# Fitting a minibinder to a PhnB-like protein

The binder covered a patch of β-strands, a short helical stretch and the loop just after it, on a bacterial PhnB-like domain-containing protein. This surface mixed greasy methionine side chains with acids, histidines and backbone groups open to hydrogen bonding.

Target sequence: MTTPYVQPYLFFGGRCEEALEFYRTTLGAQVDMLMRHKESPESPPPGMLAPGFENKIMHASFHIGATTLMASDGCGEDSHFDGFSLSLTVPTEAEADRTFAALAEGGQVRMPLTKTFWSSRFGMLTDRFGISWMITVQE

Starting binder, 86 residues: SNETAAQVRARMEGLFEKALEIIDRLAESDEARAEYKRIIRRAREQFRRTDRPKPIFQEFADFLIFFLGGRVGEAAAEEFKRFKAQ

Modelled complex:
């Protein structure tokens, strides 16, 4: 690898497996690697891992279309998503309508999916895991 | 000038086989050997199922290096790294 690249890494605080399944069904996400703490190359320092986290996700990678993302549960139940959004561009208005509705289930609509001057559909939501999404249609 | 997906898959299979061979020789007990091989084989199945072997190759290769070093020992990781570099 001779060129730097950036990939999101999302910490779900115990809900990573649930979140990945949700994105698999709503977005067609495909999990490429998934490793639990009990499968880790190294034991975490004593006291670092919260009780019951041995089977939680130590590391996972997945992709949505051409984009790779990473995720884990971290070492405890604390999970906070703030100050960013993931922007999803889909090919059609029908796909945007379906995907927006599916992602918004159990979450909050922040801006309804609607026509803008630069896209036939644009909307913003926070999903049930606290991830902020923007949905738009390719031009 | 770049490897094909098929070439990447073949190379990754060789790395998994080498990791399993090292575990067979150097794992400290029959129980450790069985556990480590189960973990490595599960990782191999995950890799086999990907539709994108090229972008995820390094992630799996790094996992093998770290796993061997942490669970088996530094000598295992070094042997594996020499094999990978060939």
């Amino acid at each position: 690898m001779t060129t730097p690249y950036v990939q999101p890494y999302l910490f779900f605080g115990g809900r990573c497996e649930e979140a990945l399944e949700f994105y698999r069904t709503t977005l067609g996400a495909q999990v490429d690697m998934l490793m639990r703490h009990k499968e880790s190359p190294e034991s975490p320092p004593p006291g670092m891992l919260a009780p019951g986290f041995e089977n939680k996700i130590m590391h996972a990678s997945f992709h949505i279309g051409a984009t790779t993302l990473m995720a884990s549960d971290g070492c405890g139940e604390d999970s906070h998503f703030d100050g960013f959004s993931l922007s999803l561009t889909v090919p059609t208005e029908a796909e945007a309508d379906r995907t927006f509705a599916a992602l918004a289930e159990g979450g909050q609509v922040r801006m309804p999916l609607t026509k803008t001057f630069w896209s036939s559909r644009f909307g913003m939501l926070t999903d049930r895991f606290g991830i902020s999404w923007m949905i738009t249609v390719q031009e | 000038s770049n490897e094909t997906a098929a070439q990447v898959r073949a190379r990754m299979e060789g790395l998994f086989e080498k990791a399993l061979e090292i575990i067979d020789r150097l794992a400290e007990s029959d129980e450790a050997r069985a556990e480590y091989k189960r973990i490595i084989r599960r990782a191999r199945e995950q890799f086999r199922r990907t539709d994108r072997p090229k972008p995820i190759f390094q992630e799996f290769a790094d996992f093998l290096i770290f796993f061997l070093g942490g669970r088996v020992g530094e000598a295992a990781a070094e042997e594996f790294k020499r094999f990978k570099a060939q």

Nothing here was measured: the structures were computed, and every binding outcome was inferred from them. Each candidate was made from the running best and compared with it. Replacements are always in the binder, and the residues they touch belong to the target.

## 1. Arg42Phe/Arg52Gly

Arg42, in helix 2, formed a salt bridge with the target's Glu39 and a hydrogen bond to its Leu34 backbone. Loop residue Arg52 paired with Asp32, lay against His63 and hydrogen-bonded to His63 and Thr68.

Predicted affinity was lower, and the starting design stayed. The candidate had no reliable binding pose. Neither new side chain can supply a charge or hydrogen bond, which probably mattered at one or both sites.

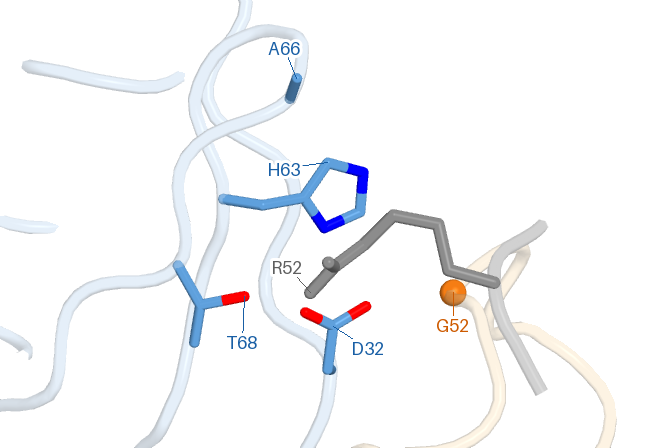
Arg52Gly laid onto the earlier pose near target Asp32, His63 and Thr68, with the old side chain gray, the new orange and target residues blue. Dashes in these pictures mark polar contacts in a single prediction; only those that persist from model to model count as bonds in the text.

## 2. Ile56Met

Ile56, in helix 3, rested against the target's Asp32.

The replacement was expected to enhance affinity, and it entered the running best. Methionine touched the same residue, so the contacts did not explain the gain, though a flexible, unbranched chain may fit there more easily.

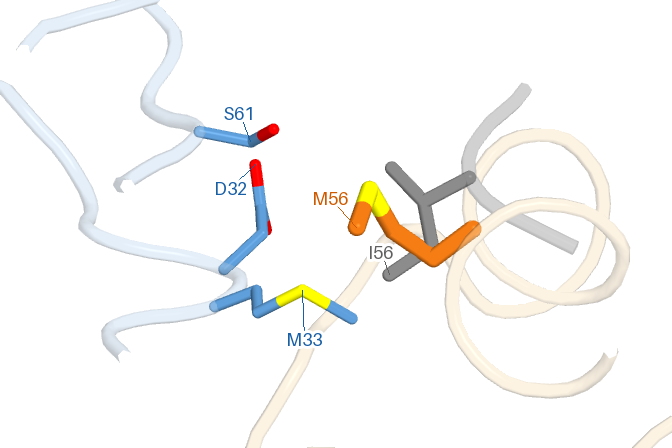
Ile56Met with target Asp32, Met33 and Ser61.

## 3. Asp51Trp/Met56Leu

Loop residue Asp51 hydrogen-bonded to the target's His63 but sat near the like charge of Asp32. Met56 packed against that same aspartate.

Predicted affinity fell sharply, and the pair was discarded. No dependable pose emerged. Tryptophan may have crowded the loop, or branched leucine may have fitted poorly.

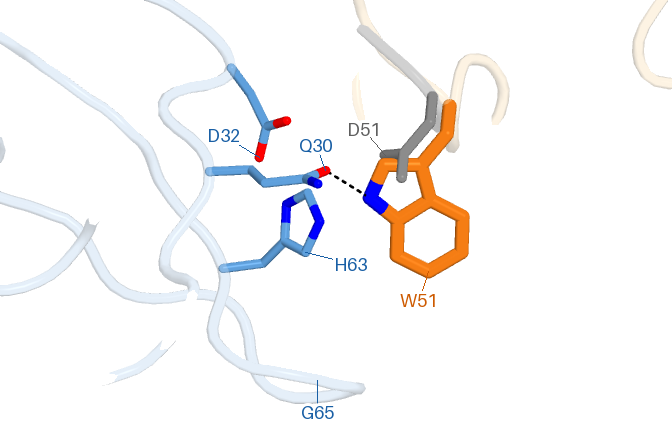
Asp51Trp with target Gln30, Asp32 and His63.

## 4. Arg52Ser/Met56Leu

In the running best, Arg52 lay on the target's His63 and hydrogen-bonded to Thr68, while Met56 met Asp32.

This pair was expected to reduce affinity greatly and was dropped. The binder's placement was again uncertain. Serine probably lacked arginine's reach, but leucine, shared with the previous candidate, was also a suspect.

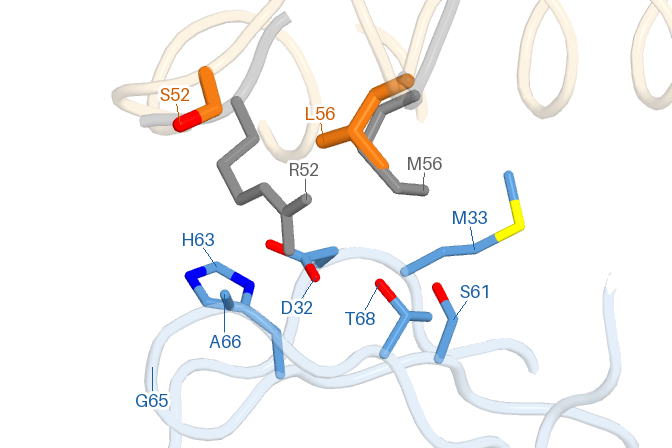
Arg52Ser/Met56Leu with target Asp32, His63 and Thr68.

## 5. Gly70Arg/Arg71Tyr

At the end of helix 3, Gly70 grazed the target's Pro41 and Glu42. Arg71 leaned on Pro41 and hydrogen-bonded to the backbone of Lys38 and Ser40.

The running best stayed, as predicted affinity was much lower. The model found no convincing pose. Tyrosine cannot reproduce arginine's fan of hydrogen-bond donors, and losing glycine may have strained the helix end.

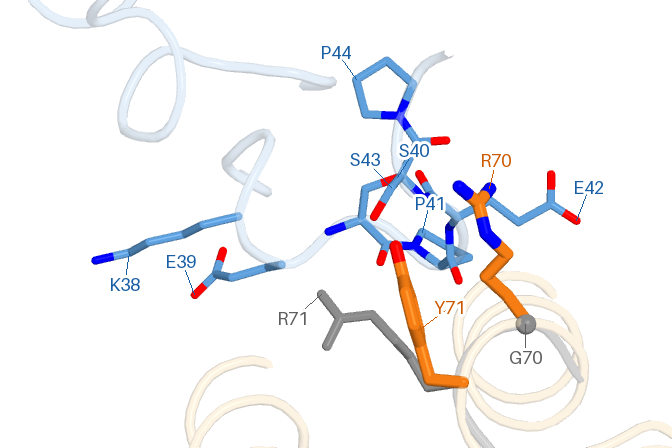
Gly70Arg/Arg71Tyr laid onto the earlier pose near target Lys38, Ser40, Pro41 and Glu42.

## 6. Ala34Glu

The binder's Ala34, in helix 2, had no lasting contact with the target.

Predicted affinity was essentially unchanged, and alanine stayed. Glutamate found no partner either, as might be expected away from the interface.

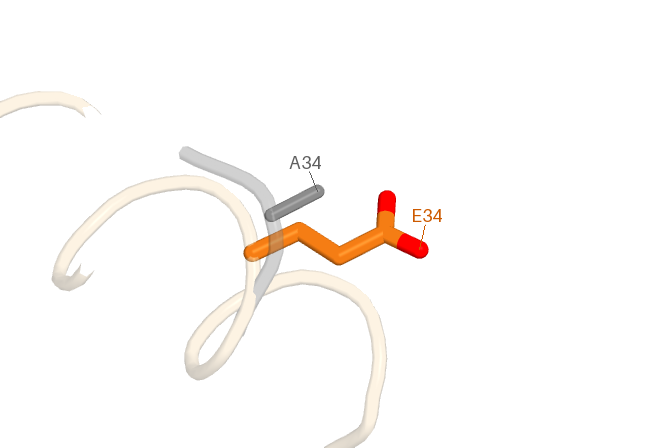
Ala34Glu, with no target residue close enough to draw.

## 7. Gly70Tyr

Gly70 only brushed the target's Pro41 and Glu42.

Tyrosine was expected to reduce affinity and was not kept. Yet it packed against both residues, and the binder's Phe67 gained contact with Pro41. The added contacts did not account for the loss; perhaps this helix end needed glycine's backbone freedom.

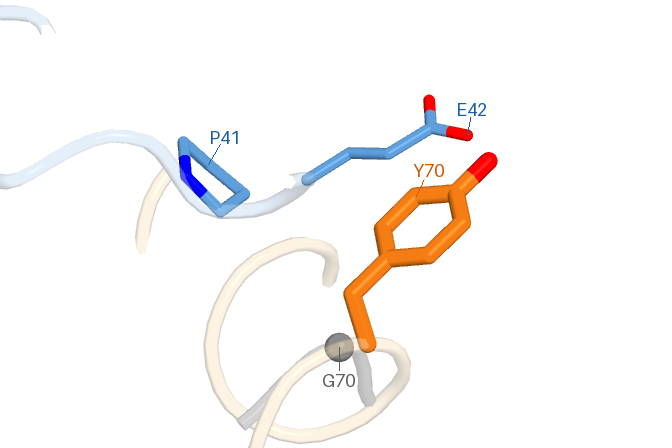
Gly70Tyr with target Pro41 and Glu42.

## 8. Ala43Phe/Phe80Leu

Ala43, in helix 2, scarcely reached the target's Met35. Phe80, in helix 4, made no stable target contact.

Predicted affinity rose, and both replacements were carried forward. Phe43 spread across the target's Met33, Leu34, Met35 and Glu39, while Leu80 remained off the interface. Covering that largely greasy patch was a plausible cause, though the two changes were not separated.

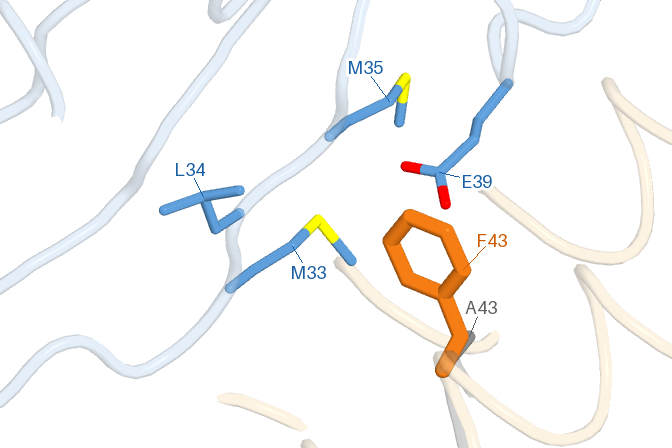
Ala43Phe with target Met33, Leu34, Met35 and Glu39.

## 9. Arg52His/Phe60Val

Arg52 hydrogen-bonded to the target's His63 and Thr68 and packed on His63. Phe60, in helix 3, covered Asp32 and Met33.

A large drop in predicted affinity ruled this candidate out. His52 touched the target's His63 and Ala66 and bonded to the Gly65 backbone, while Val60 hardly reached Met33. Other contacts shifted too, with the binder's Phe43 leaving Glu39. The shorter side chains probably could not replace the lost hydrogen bonds and packing.

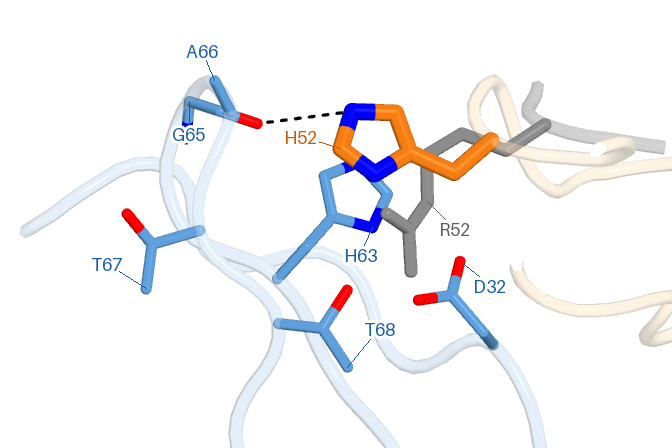
Arg52His with target His63, Gly65, Ala66 and Thr68.

## 10. Gln46Arg/Asp51Ser

Gln46, in helix 2, packed against the target's Leu34 and hydrogen-bonded to its backbone. Asp51 bonded to His63, close to the negative Asp32.

Together the replacements were expected to reduce affinity, so neither was adopted. Arg46 rested on the target's Asp32, and Ser51 hydrogen-bonded to Gln30. Giving up the Leu34 backbone bond may have outweighed any relief of charge repulsion.

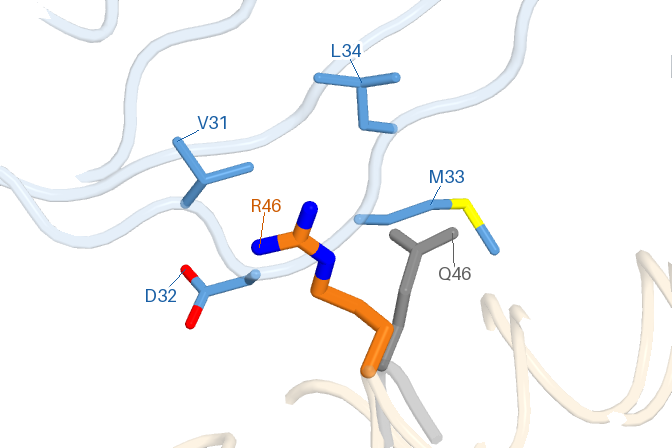
Gln46Arg with target Asp32, Met33 and Leu34.

## 11. Phe43Ala/Glu59Ser

Phe43 covered the target's Met33, Leu34, Met35 and Glu39. Glu59, in helix 3, lay against Met33 and hydrogen-bonded to the target's His59 and Ser61.

Predicted affinity was far lower, and the running best stood. No pose could be trusted. Earlier designs had docked with Ala43, which cast suspicion on serine's short reach, though both losses may have contributed.

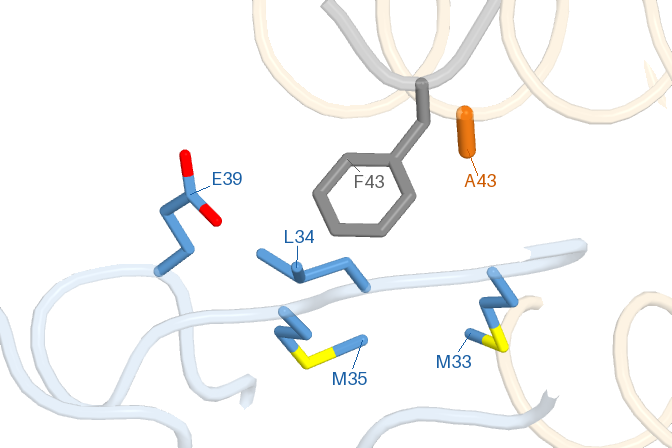
Phe43Ala with target Met33, Leu34, Met35 and Glu39.

## 12. Asp51Ser/Phe60Tyr

Asp51 still bonded to the target's His63 beside the like-charged Asp32. Phe60 packed on Asp32 and Met33.

With higher predicted affinity, this candidate became the running best. Ser51 again bonded to the target's Gln30. Tyr60 kept the Met33 contact and added a hydrogen bond to the Asp32 backbone, while the binder's Glu59 lost its bond to Ser61. Less repulsion, the new backbone bond or both could explain the gain. The result also pointed to Gln46Arg as the likelier burden in candidate 10.

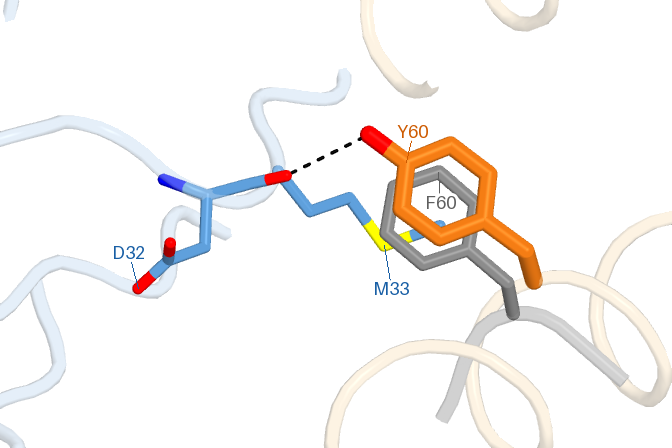
Phe60Tyr with target Asp32 and Met33.

## 13. Leu26Lys/Phe66Lys

Leu26, in helix 1, had no steady partner on the target. Phe66, in helix 3, sat against the target's Pro41.

The two lysines were expected to enhance affinity and were retained. Lys26 stayed clear of the target, and Lys66 still packed on Pro41, leaving no obvious explanation in the contacts. Positive charge may have suited the acidic residues around the site.

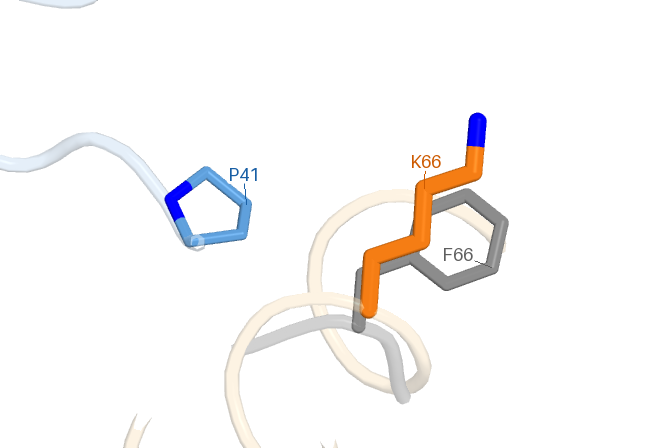
Phe66Lys with target Pro41.

## 14. Arg25Lys/Thr50Val

Arg25, in helix 1, made no persistent target contact. Loop residue Thr50 hydrogen-bonded to the target's Asp32.

Predicted affinity held about level, so the running best was unchanged. Lys25 remained off the interface, and Val50 packed against Asp32. Valine has nearly threonine's shape, suggesting that fit mattered more here than the hydroxyl.

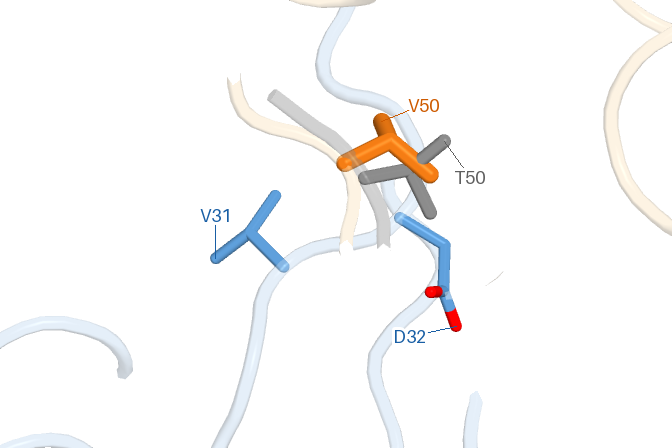
Thr50Val with target Val31 and Asp32.

## 15. Phe67Ala

Phe67, in helix 3, packed against the target's Pro41.

Alanine lowered predicted affinity, and phenylalanine stayed. The small methyl group only skimmed Pro41. Aromatic rings stack well on proline, so the lost contact was a likely cause.

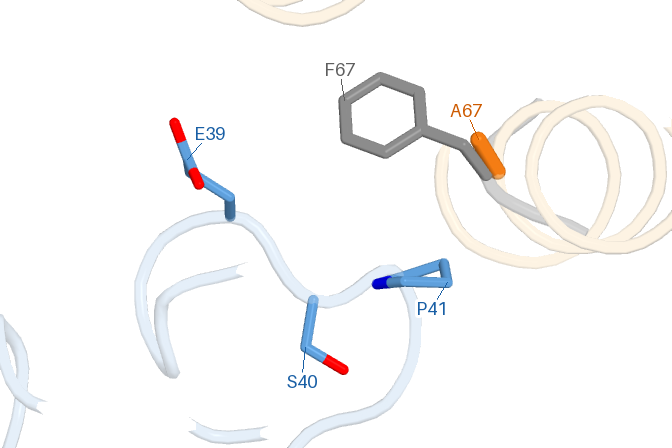
Phe67Ala with target Glu39, Ser40 and Pro41.

## 16. Ala75Asp

Ala75, in helix 4, made no regular contact with the target.

The replacement was expected to leave affinity much the same and was not taken up. Aspartate also stayed out of contact, probably too distant for its charge to matter.

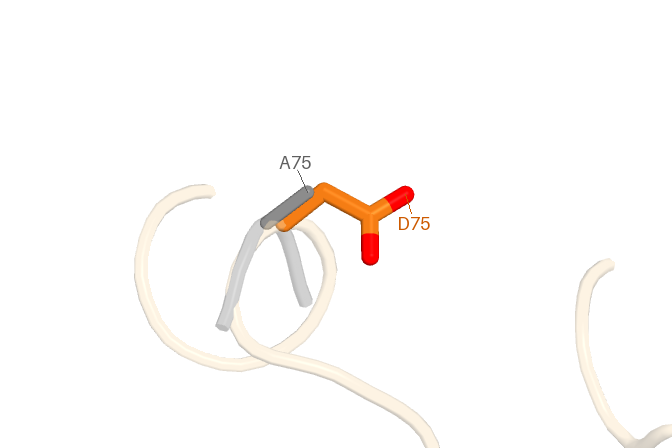
Ala75Asp, with no target residue within drawing range.

## 17. Thr50Asn/Arg52Met

Thr50 hydrogen-bonded to the target's Asp32. Arg52 formed a salt bridge with that aspartate, bonded to His63 and Thr68, and lay against His63.

Predicted affinity dropped steeply, and both were rejected. Asn50 bonded to the Asp32 backbone, while Met52 kept only the His63 packing. Losing arginine's polar network was the likelier cause, although asparagine was not tested alone.

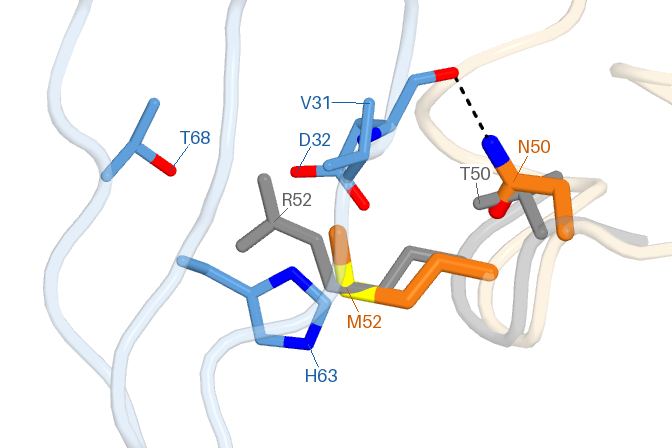
Thr50Asn/Arg52Met with target Asp32, His63 and Thr68.

## 18. Lys66Phe/Arg71Asp

Lys66 touched the target's Pro41, and Arg71 hydrogen-bonded to the backbone of Lys38 and Ser40.

The pair was expected to reduce affinity substantially and was set aside. Phe66 packed on the target's Pro41 and Glu42, and Asp71 on Pro41, but the backbone bonds vanished. The binder's Arg42 and Phe63 also lost packing, though Glu59 regained its bond to the target's Ser61. Aspartate cannot donate hydrogen bonds to backbone carbonyls, which probably compounded any cost of undoing Lys66.

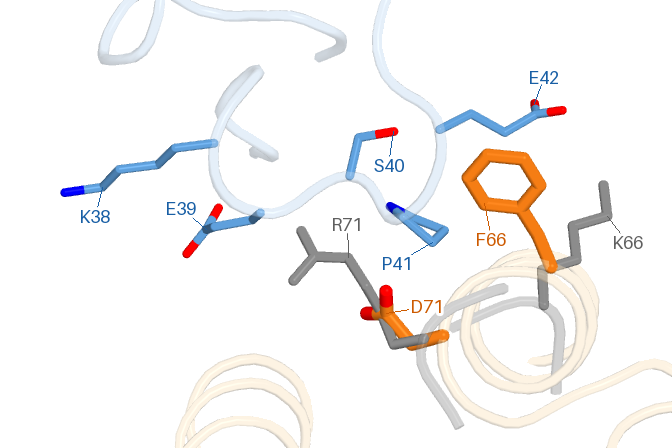
Lys66Phe/Arg71Asp with target Lys38, Ser40, Pro41 and Glu42.

## 19. Phe43Asn/Arg52Ala

Phe43 lay over the target's Met33, Leu34, Met35 and Glu39, while Arg52 engaged Asp32, His63 and Thr68.

Much lower predicted affinity left the running best in place. Asn43 made only glancing contact with the target's Leu34, as did Ala52 with Asp32. Hydrophobic cover and a polar network disappeared together, and either could have driven the decline.

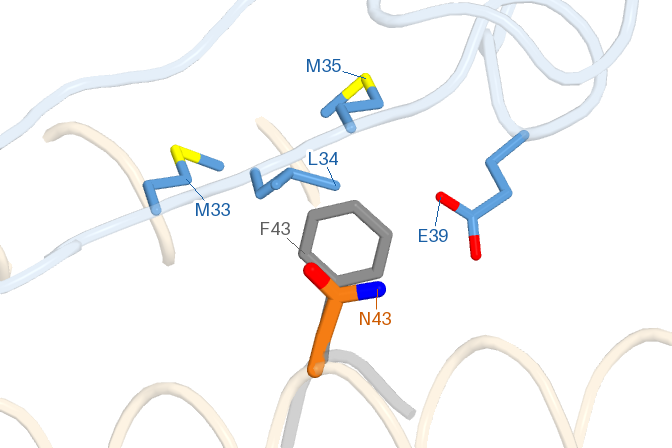
Phe43Asn with target Met33, Leu34, Met35 and Glu39.

## What this target wants from a binder

The best design was candidate 13, carrying Leu26Lys/Ala43Phe/Asp51Ser/Ile56Met/Phe60Tyr/Phe66Lys/Phe80Leu. Its interface was modelled with confidence, and its predicted affinity was far higher than the starting design's.

Final sequence: SNETAAQVRARMEGLFEKALEIIDRKAESDEARAEYKRIIRRFREQFRRTSRPKPMFQEYADFLIKFLGGRVGEAAAEELKRFKAQ

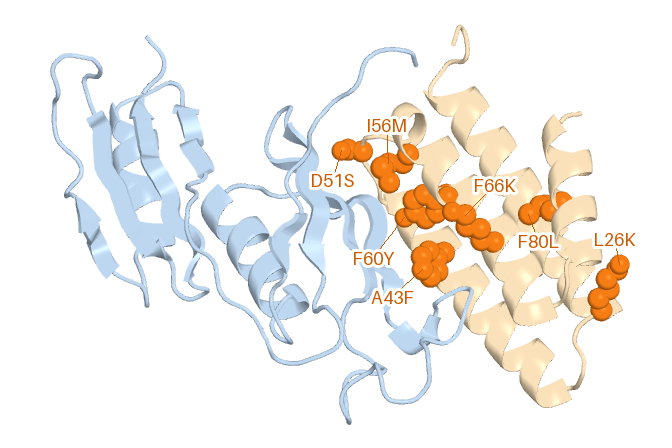
The final complex, with the target pale blue, the binder pale orange and side chains that differ from the start as orange spheres.

The predictions favored aromatic cover for the target's greasy surface: binder Phe43 and Phe63 over the methionines, and Phe67 against Pro41. At binder position 60 they favored a ring on Met33, with tyrosine also reaching the Asp32 backbone. At position 56, methionine was preferred to isoleucine.

Around that core, they favored long polar side chains. The binder's Arg52 tied together the target's Asp32, His63 and Thr68, and Arg71 held the Lys38 and Ser40 backbone. Binder Arg42 and Gln46 bonded to the Leu34 backbone, with Arg42 also pairing with Glu39, and Glu59 reached the target's His59. Every candidate that replaced one of these had lower predicted affinity, though each carried a second change. Small, neutral Ser51 and positive Lys66 also arrived in pairs, so their individual value remained uncertain.

The predictions argued against shrinking the interface aromatics to small side chains, removing those arginines or putting bulk at binder Gly70, and they left Leu56 suspect. The changes tried at binder positions 25, 34, 50 and 75 made little predicted difference.